Scientist: The target is DNA replication complex GINS protein PSF3 from Pterygota: MNFGSLSHYLSIEDLFATQERLPCKFVVPVHRLGFLDPSSENEDIAVGTTVELPYWLAQSLCSRRCNIVKVEIPKIYKEAYREILKADACVVDLHKFGLFFYEFGAYLSRLEHRDSTEIGSVLVQTFKERFRQVMDWAHNSGTDPAVTQRLDSLERALFREGHQTRAQLDAWLSEGAGQITAAEMVINHKKRKLAVLDDFC

The starting minibinder is: GEHKKKFFRVLMRPAKLLSNLAEVVIDGDDDDIEDFRDAVSDLYDEFTEFSDDSDDEEAKEAAEAFYKLKNKLERKQ

All structures, and all gains or losses in binding, are computed rather than measured. What do L21Y in the binder's first helix and L69W in its third do?

Colleague: The design scores below the start. Both leucines become bulkier aromatics, but neither version has a reliable placement on the target, so contacts cannot explain the drop.

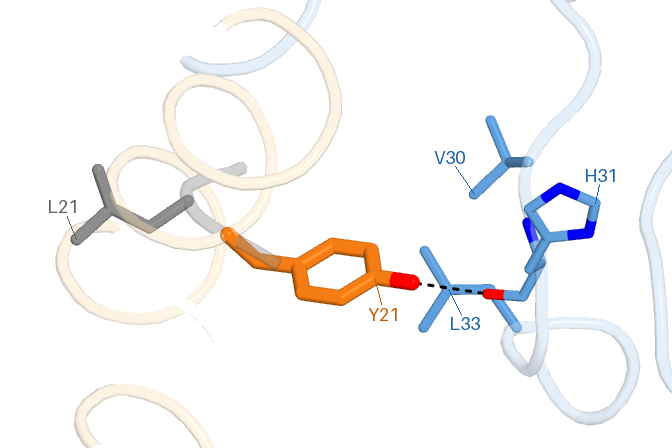
L21Y near target V30, H31 and L33, with the old binder overlaid on the new pose, the old side chain gray, the new orange and target residues blue. In every panel, a dashed line is a polar contact in that particular model; the text follows the consensus of the predictions, so the two can differ.

Scientist: What about F47Y, in the second helix?

Colleague: It is predicted to be neutral. The ring gains a hydroxyl, and the binding position stays uncertain.

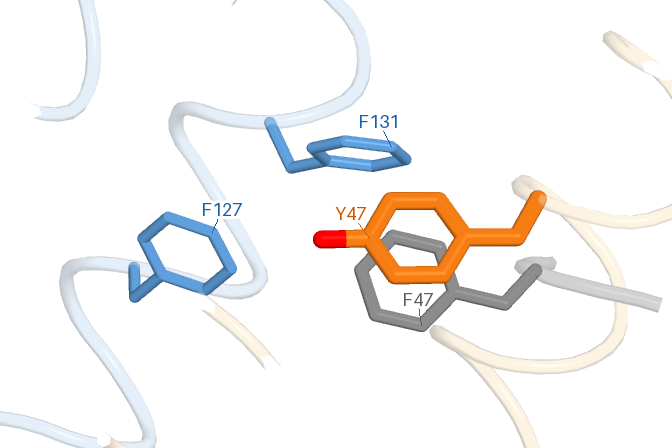
F47Y with target F127 and F131.

Scientist: And K6H with L21V, both in the first helix?

Colleague: The predicted effect is negative. Valine suits helices less than leucine and histidine gives up most of lysine's charge, but there is no dependable interface to implicate either.

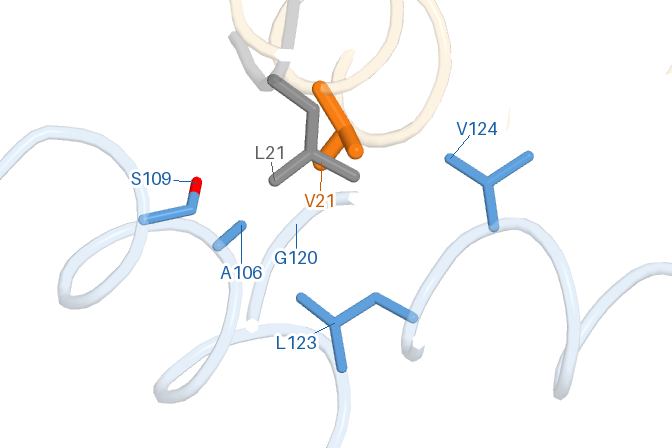
L21V with target A106, S109, G120, L123 and V124.

Scientist: How does L43Q fare, in the second helix?

Colleague: It is inferior by the score. A hydrophobic side chain turns polar, though with docking unresolved, any lost contact is guesswork.

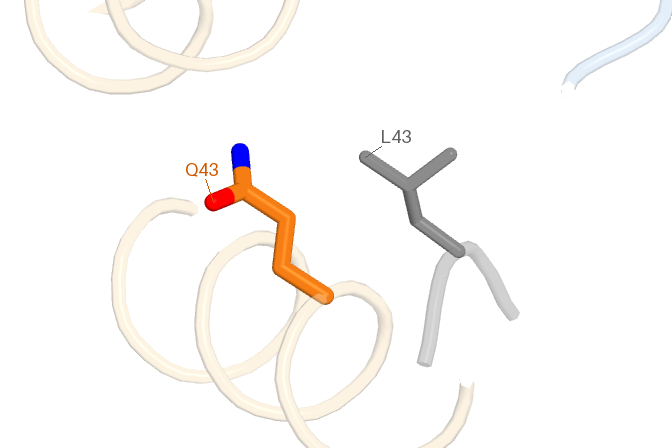
L43Q, with the old binder overlaid on the new pose.

Scientist: Suppose the first helix takes F7N, L21S, A22M and E23D.

Colleague: That is expected to be a weaker binder. Two large hydrophobic residues become polar, but again no trustworthy pose shows the cause. The start remains the working design.

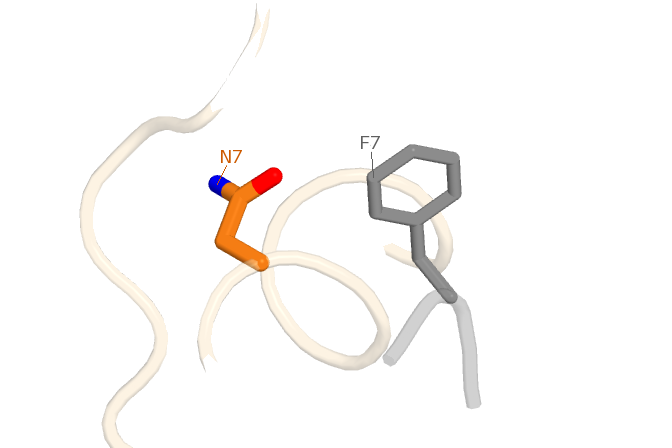
F7N, with the old binder overlaid on the new pose.

Scientist: What does S19D do in that helix?

Colleague: It scores above the start and becomes the working design. The binder now has a credible placement, yet its D19 makes no consistent target contact, leaving the gain unexplained.

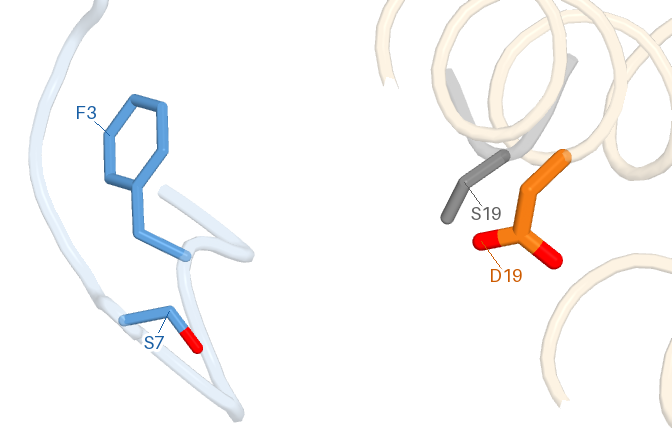
S19D with target F3 and S7.

Scientist: And N20E, next door?

Colleague: It scores about level and is not kept. The binder's N20 hydrogen-bonds to target R110, whereas glutamate only grazes target A106 and R110. Binder E23 also loses its salt bridge to that arginine, so adding an opposite charge nearby does not guarantee a pairing.

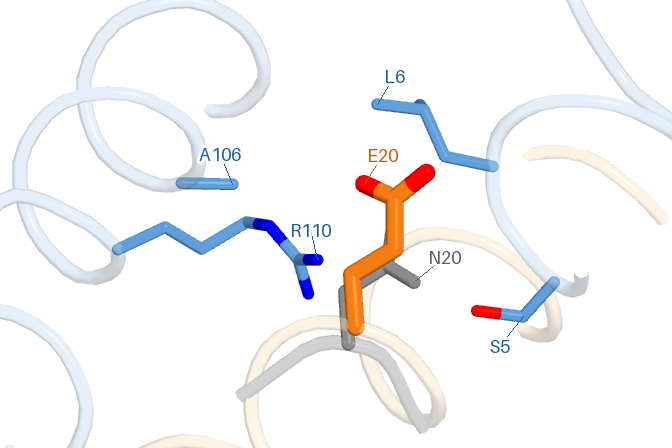
N20E with target S5, L6, A106 and R110.

Scientist: What of K4Y, K16Y and L21M in the first helix, with F50S in the second?

Colleague: The predicted effect is strongly negative, and the pose becomes unreliable. In the working design, K4 merely brushes target T165, but K16 forms a salt bridge with target D14, L21 rests against target A106, L123 and V124, and F50 against target M135 and H139. Lost charge pairing or hydrophobic packing could each contribute.

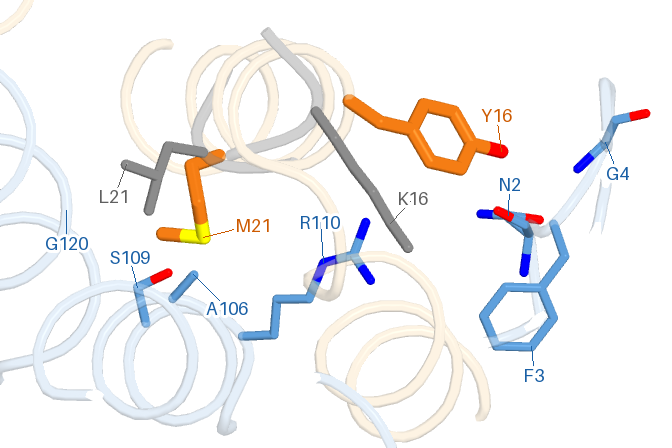
L21M and K16Y overlaid on the earlier pose, near target residues including F3, A106 and R110.

Scientist: How about K16R and N20M, in the first helix?

Colleague: Together they are predicted to be neutral, so the working design stands. Binder R16 gives up the bridge to target D14, while M20 lies against target A106 and R110, with a backbone hydrogen bond to the latter. The binder shifts, separating its D32 from the like-charged target E118, and its F50 from target M135. Gains and losses may cancel.

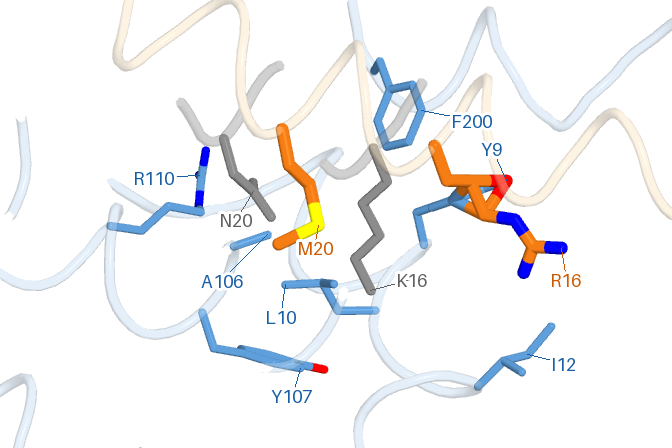
K16R and N20M with target residues including Y9, A106 and R110.

Scientist: And K6N and N20D in the first helix, G28N in the following loop, and D32H in the second helix?

Colleague: The score is essentially unchanged, and none is kept. Binder D20 forms a salt bridge with target R110, and H32 replaces a likely repulsion from target E118 with a hydrogen bond. Binder N6 still meets target E161, and N28 still skims target T117. The contacts do not explain why the apparently better pairings bring nothing.

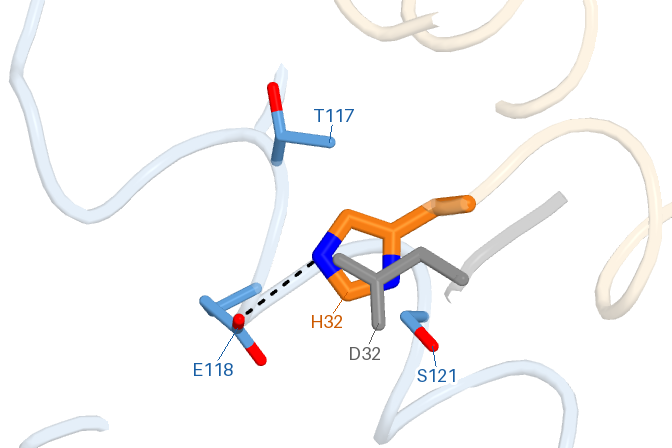
D32H with target T117, E118 and S121.

Scientist: What happens with F7K in the first helix and F50H in the second?

Colleague: The design is expected to be a much weaker binder, with no dependable pose. Binder F7 normally sits against target M135, E161 and G162, and F50 shares that methionine. Charged or polar replacements may suit this patch poorly, though their effects cannot be separated.

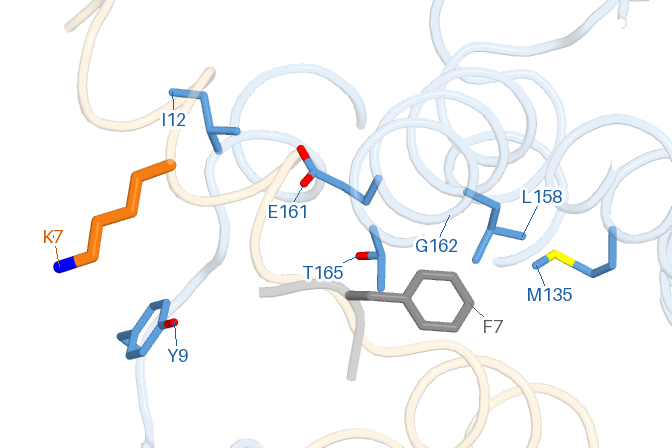
F7K overlaid on the earlier pose, near target residues including M135, E161 and G162.

Scientist: And D35N with F50M, both in the second helix?

Colleague: The pair is predicted to be beneficial and joins the working design. The contacts offer no clear reason: neither new residue holds onto the target, and as the binder shifts, its E23 loses the bridge to target R110. Evidently the ring at binder position 50 is dispensable here.

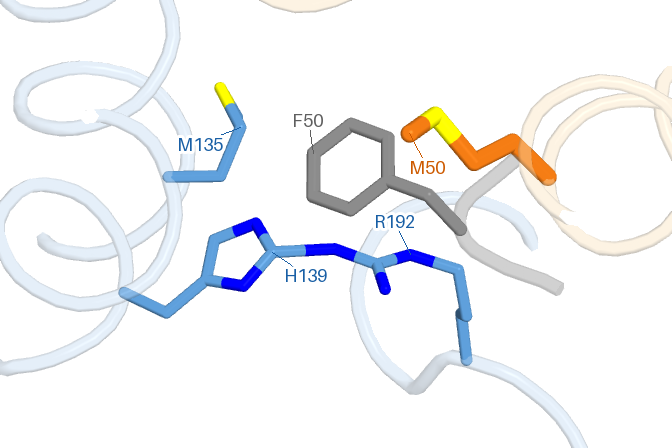
F50M with target M135, H139 and R192.

Scientist: What about H3V, near the start of the first helix?

Colleague: It scores below the working design and is dropped. Binder H3 hydrogen-bonds to target Q164 and has a backbone hydrogen bond with T165. Valine touches target T165 and Q168 in a shifted pose but makes neither bond, which may be the cost in this setting.

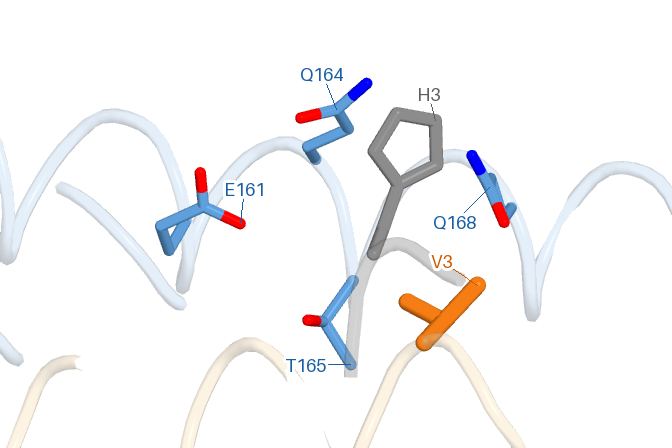
H3V with target E161, Q164, T165 and Q168.

Scientist: How do L17F and N20M in the first helix fare with A39V and M50L in the second?

Colleague: The combination is superior by the score and becomes the working design. Where binder L17 meets only target Y102, phenylalanine also reaches A106, L123 and F127. Binder M20 spreads across target A106, Y107 and R110, and V39 adds target F127 to its contact with K128, while L50 has no consistent partner.

The pose adjusts, pairing binder K6 with target E161 and binder N35 with target K128, although binder L18, V24 and V25 lose some packing. Fuller coverage of the hydrophobic surface plausibly helps, but no single mutation can take the credit.

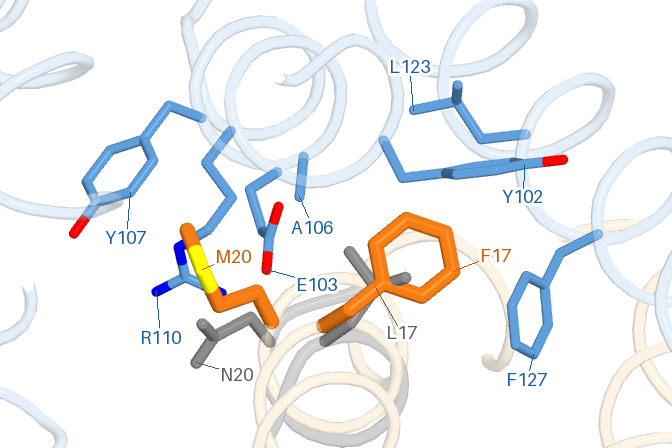
L17F and N20M with target residues including Y102, A106, Y107, R110, L123 and F127.

Scientist: And F7I in the first helix with E46P in the second?

Colleague: That is predicted to be deleterious and is not kept. Binder I7 retains target E161 but loses G162. Binder E46 lies along target F131, M135 and H139, hydrogen-bonding to the histidine; proline loses all of this and may distort the helix. The binder moves, gaining contacts with target Y9 but breaking the bridge from its K6 to target E161.

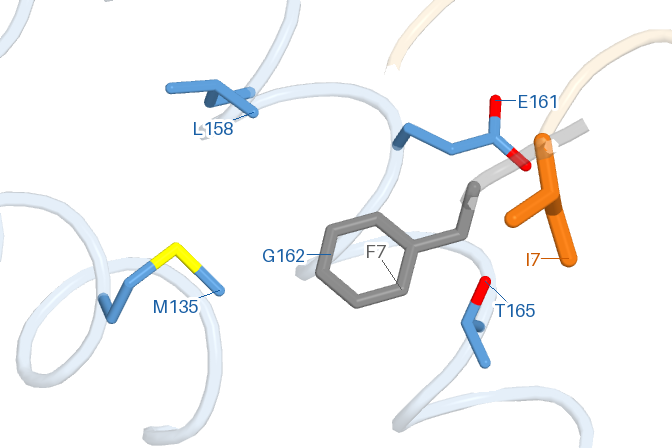
F7I with target M135, L158, E161, G162 and T165.

Scientist: What about H3V together with K6R, a helical turn away?

Colleague: That is expected to be a much stronger binder, and both are kept. Binder V3 trades histidine's hydrogen bond to target Q168 for packing across Q164, T165 and Q168, plus a backbone hydrogen bond to T165. Binder R6 preserves the bridge to target E161 and also hydrogen-bonds to Q164. Elsewhere, binder L50 reaches target T165, while binder D42 loses its bridge to target R132.

Since H3V alone scores lower, arginine may supply polar bonding that valine cannot. However, the working design also differs between those comparisons, so K6R is not isolated.

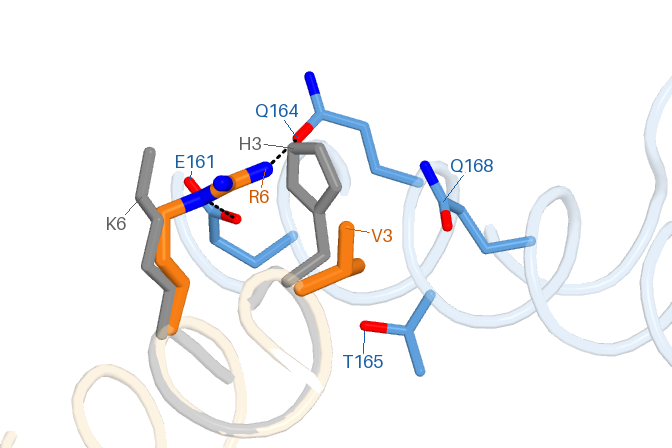
H3V and K6R with target E161, Q164, T165 and Q168.

Scientist: Which design is best overall?

Colleague: This one, which scores far above the start and has a confidently predicted interface. It carries H3V, K6R, L17F, S19D, N20M, D35N, A39V and F50L: GEVKKRFFRVLMRPAKFLDMLAEVVIDGDDDDIENFRDVVSDLYDEFTELSDDSDDEEAKEAAEAFYKLKNKLERKQ

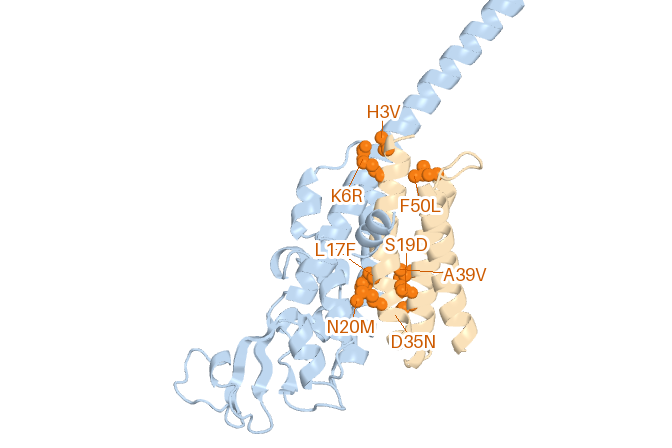
The final complex, with the target pale blue, the binder pale orange and side chains that differ from the start as orange spheres.

Scientist: So what does this target want from a binder?

Colleague: The predictions favor a hydrophobic face built from the first two helices. Binder F17, M20 and L21 cover the target around Y102, A106 and L123; binder V39 and L43 meet target F127; and binder F7 sets an aromatic ring against target M135.

Around that face, they favor complementary charges: binder R6 with target E161, R13 with target E13 and E103, K16 with target D14, D38 with target K128, and E46 with target R132. Several of these are never varied, so their support is structural only. On the binder, valine at position 3 is favored in the company of R6, and aspartate at 19 helps without an evident contact.

The predictions argue against combinations that make binder F7 or L21 polar or put proline at position 46, while acidic residues at position 20 show no advantage despite facing target R110.